Interviewer: The target is a GNAT family acetyltransferase from Actinopolyspora: MSVEIRKAERGEEQRLTWIQRQAWSPETSPAPPRPSGESIFDGHVEAGNVLVADASGLAVGFSKLVPLTTSSPRLAGTGDHVQQLHGLSVLPDHRGRGIARMMLAAVRAESLRRGATRVTLRVLGTNQRAMRLYRAAGYEVEGRLRGEFRIGDRFVDEVLMALELSS

The starting binder is a nanobody: QVQLVESGGGLVQSGDSLRLSCTASGRTSDIILMGWYRQAPGKRRELVADIYNSGNPNYADSVKGRFTISRDNTKDTVYLQMNSLKPEDTAVYYCNAITVSSPGNYWGKGTQVTVSS

Where do they meet?

Designer: The site combines a helical face of the target, from R101 to R113, with its strand residues E4 to K7 and L51. Nanobody numbering here is sequential and follows no antibody scheme. Every complex is a model, and every outcome is predicted from it rather than measured.

Interviewer: What does the first round's edit, D50Q, do?

Designer: It is expected to reduce affinity sharply. D50, in CDR2, forms a salt bridge with target R113. Neutral glutamine cannot supply that charge pairing, which may be why the variant has no reliable pose.

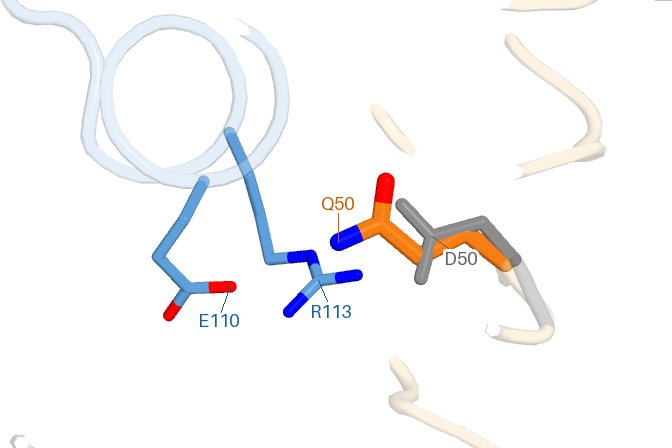
D50Q laid onto the earlier pose near target E110 and R113, with the old side chain gray, the new one orange and target residues blue. Here and below, any dashes link polar atoms that lie close in one sampled model; the discussion ignores those that don't recur across predictions.

Interviewer: And N56G, also in CDR2?

Designer: It scores below the start. Asparagine rests against target R6 and hydrogen-bonds to the backbone of target K7. Glycine has no side chain to offer, and the binder's placement becomes uncertain.

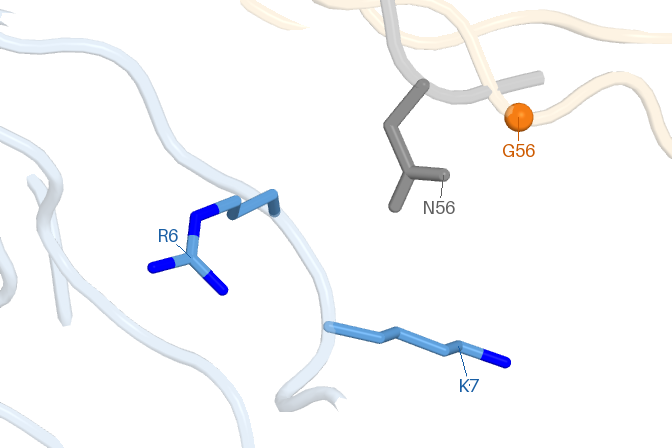
N56G beside target R6 and K7.

Interviewer: What about N56Q?

Designer: The calculation favors it, making it the incumbent, the design that subsequent edits build on. Glutamine keeps both interactions and also lies against target K7, though binder Y52 loses touch with target L51. The extra methylene probably adds reach while preserving the amide.

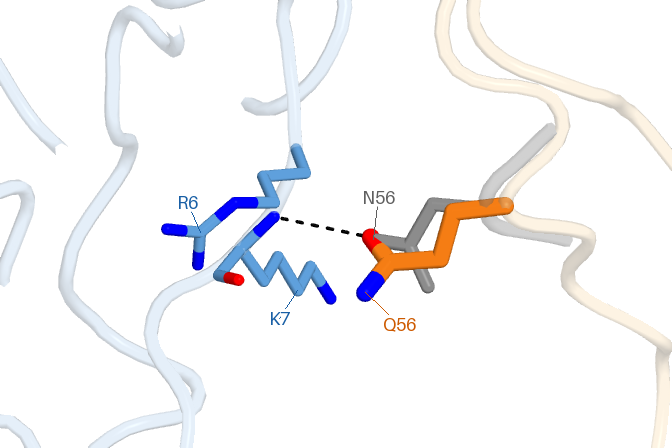
N56Q beside target R6 and K7.

Interviewer: How does N58Y fare?

Designer: It is expected to enhance affinity and is carried forward. Both side chains at this CDR2 position contact target R113, but a ring plausibly gives the arginine a broader surface to lie on.

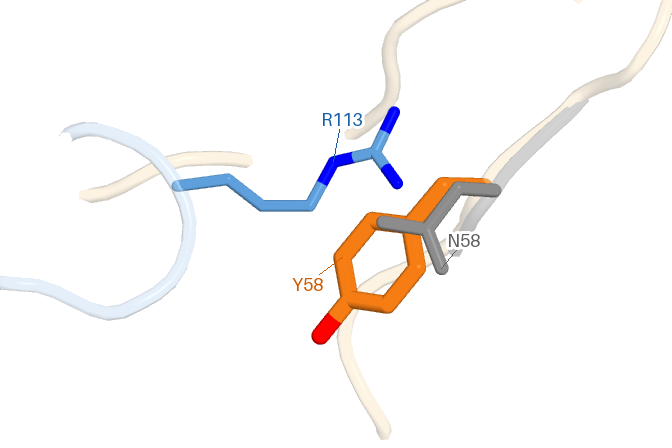
N58Y with target R113.

Interviewer: And T99S, in CDR3?

Designer: It scores below the incumbent. The backbone hydrogen bond to target R108 survives. Elsewhere, binder I32 gains contact with target I5, while binder V100 loses target A105. Threonine's branching may help shape the loop, though its own contacts don't explain the result.

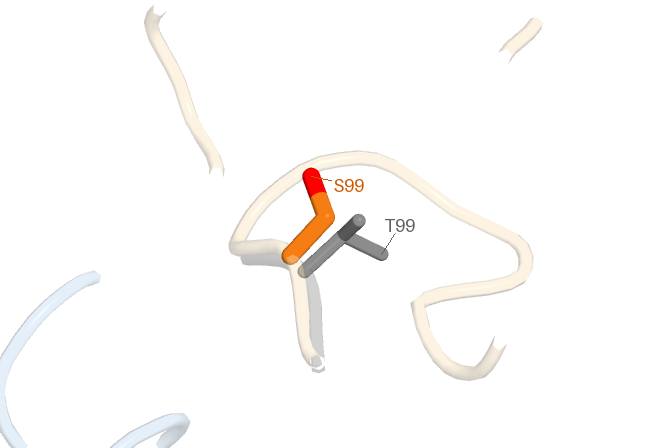
T99S, with no target residue close enough to draw.

Interviewer: What happens with Y52T?

Designer: The calculation strongly disfavors it. This CDR2 tyrosine touches target I5 and hydrogen-bonds to target E110, linking strand and helix. Threonine is probably too short to span them, and no dependable pose emerges.

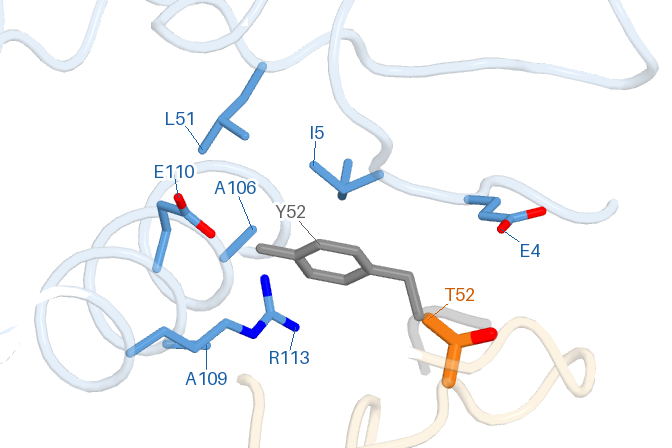
Y52T among target E4, I5, L51, A106, A109, E110 and R113.

Interviewer: And I32V, in CDR1?

Designer: It scores about level, so the incumbent keeps isoleucine. Isoleucine sits against target A105 and A106, whereas valine meets target I5 and A106. One nonpolar contact seems to compensate for another.

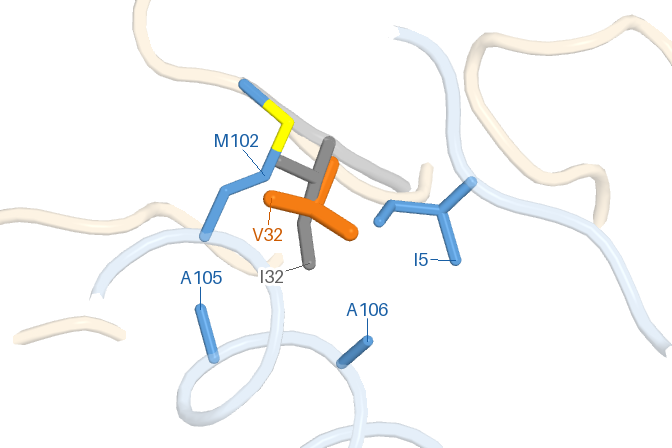
I32V near target I5, M102, A105 and A106.

Interviewer: How about V100L?

Designer: A large drop in affinity is predicted. This CDR3 valine nestles against target R101, M102 and A105, while the leucine variant cannot be placed with confidence. A longer, differently branched side chain may not fit against the helix.

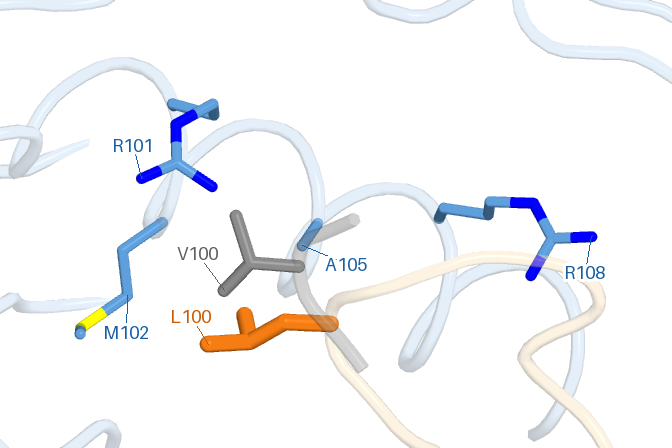
V100L near target R101, M102, A105 and R108.

Interviewer: What does Y58S do?

Designer: It is disfavored, and tyrosine stays. Serine only grazes target R113, where the ring made substantial contact, suggesting that this position needs more reach.

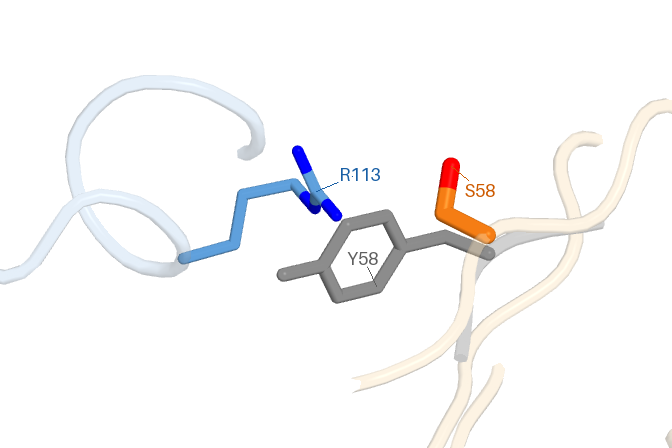
Y58S with target R113.

Interviewer: And S54R, in CDR2?

Designer: That scores far below the incumbent. Serine hydrogen-bonds to the backbone of target I5. So close to the strand, there may be no room for arginine, and the model finds no convincing arrangement.

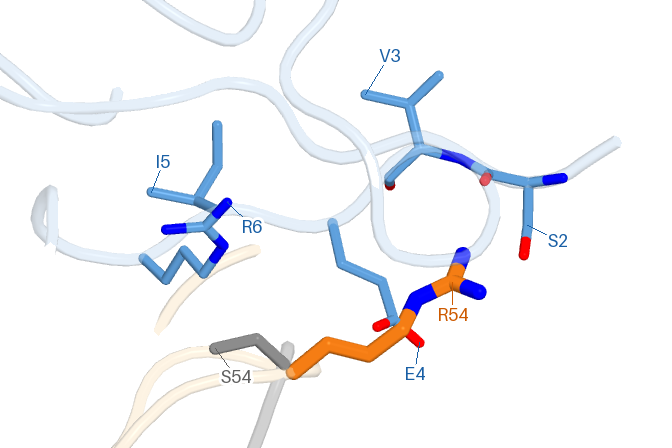
S54R laid onto the earlier pose near target S2, V3, E4, I5 and R6.

Interviewer: What comes of Y52W?

Designer: It is expected to enhance affinity and joins the incumbent. Tryptophan gives up the hydrogen bond to target E110 but keeps target I5 and adds target R6, L51, A106, A109 and R113. The larger ring appears to fill the space between strand and helix, outweighing the lost bond.

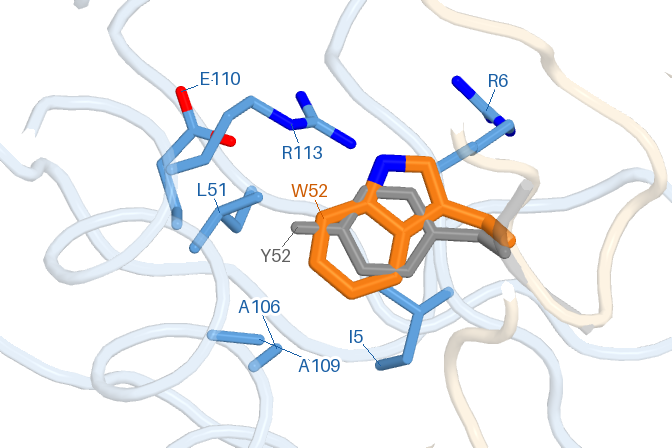
Y52W among target I5, R6, L51, A106, A109, E110 and R113.

Interviewer: And the round with Q56F?

Designer: The edit is heavily disfavored. Glutamine lies along target R6 and K7 and bonds to the latter's backbone. Phenylalanine's ring cannot make that hydrogen bond, perhaps explaining why its pose is unresolved.

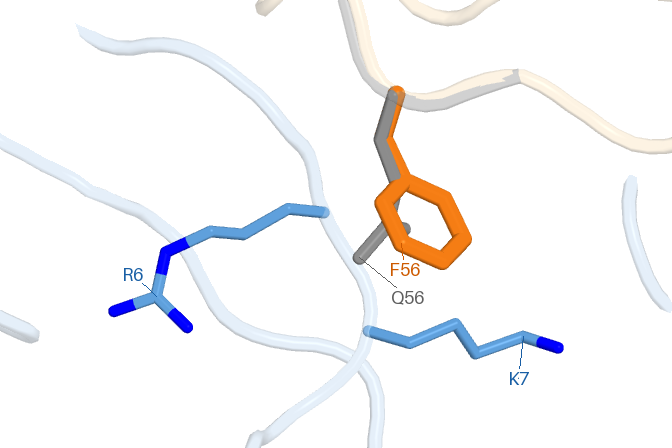
Q56F laid onto the earlier pose beside target R6 and K7.

Interviewer: What about N53P?

Designer: Predicted affinity falls steeply. This CDR2 asparagine contacts target E4 and hydrogen-bonds to the backbone of target I5. Proline lacks a hydrogen-bond donor and could distort the loop; the variant has no trustworthy placement.

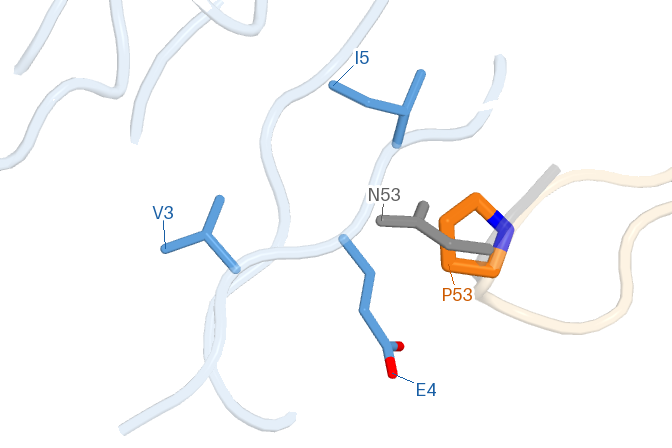
N53P laid onto the earlier pose near target V3, E4 and I5.

Interviewer: How does S54H compare with the incumbent?

Designer: It scores far below it. Serine's bond to the backbone of target I5 is again at stake, and again no clear pose results. Histidine and arginine are both much larger than serine, which points to crowding.

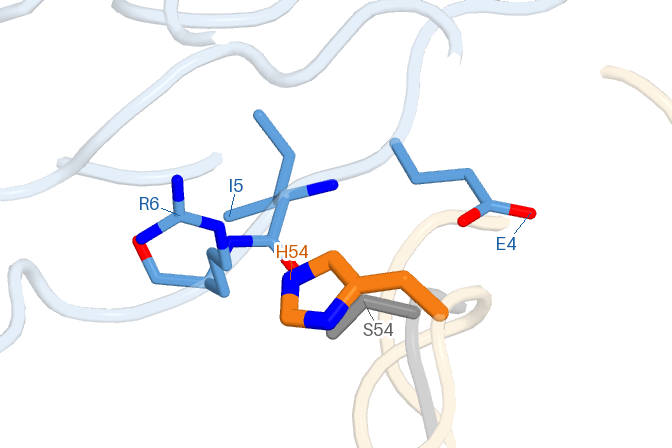
S54H laid onto the earlier pose near target E4, I5 and R6.

Interviewer: And Q56L?

Designer: It is expected to reduce affinity greatly, with the pose left in doubt. Leucine is near glutamine in size, but its side chain cannot hydrogen-bond to target K7. Together with glycine and phenylalanine, it suggests that the amide matters here.

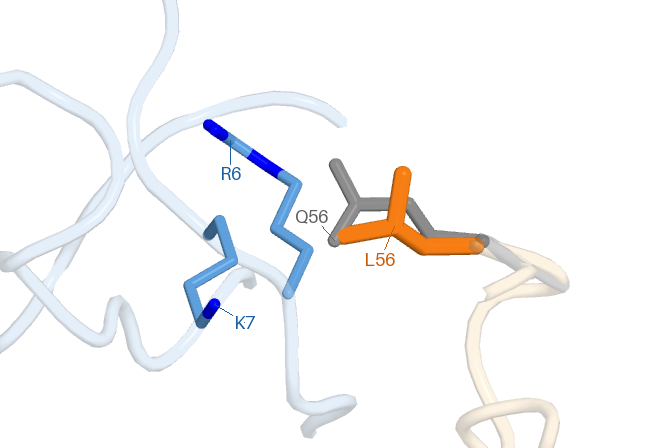
Q56L laid onto the earlier pose beside target R6 and K7.

Interviewer: What does Y58Q do?

Designer: It is favored by the calculation and becomes the incumbent. Glutamine retains contact with target R113 and adds a hydrogen bond to target K7, so a ring seems unnecessary. Nearby, binder L33 meets target A109, binder D50 settles against target R113, and binder W52 trades target R113 for target E110.

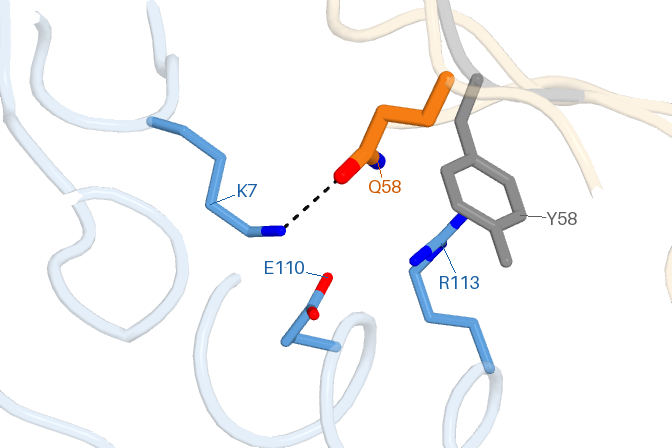
Y58Q with target K7, E110 and R113.

Interviewer: Which design comes out best overall?

Designer: Y52W+N56Q+Y58Q scores far above the start, with a confidently modelled interface. Its sequence is: QVQLVESGGGLVQSGDSLRLSCTASGRTSDIILMGWYRQAPGKRRELVADIWNSGQPQYADSVKGRFTISRDNTKDTVYLQMNSLKPEDTAVYYCNAITVSSPGNYWGKGTQVTVSS

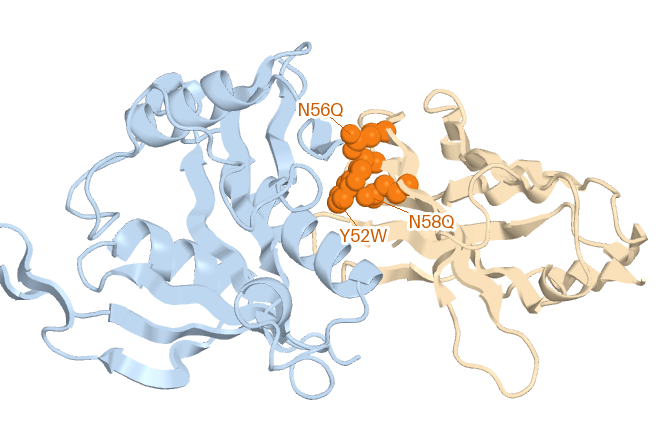
The whole final complex, with the target pale blue, the binder pale orange and the side chains of Y52W+N56Q+Y58Q as orange spheres.

Interviewer: So what does this target want from a binder?

Designer: The predictions favor an interface carried mainly by CDR2. They prefer an acid at binder position 50 to pair with target R113, and a large aromatic at 52, with tryptophan the best tried, between strand and helix. Along the target's strand they favor hydrogen bonding: asparagine at binder 53 and a small serine at 54 for the backbone of target I5, and glutamines at binder 56 and 58 to reach target K7.

Against the helix, they favor compact, branched side chains: isoleucine or valine at binder 32, threonine at 99 and valine at 100. They argue against neutralizing binder position 50, shrinking 52, placing proline at 53 or bulk at 54, removing the amide at 56, using serine at 58 or 99, and lengthening 100 to leucine.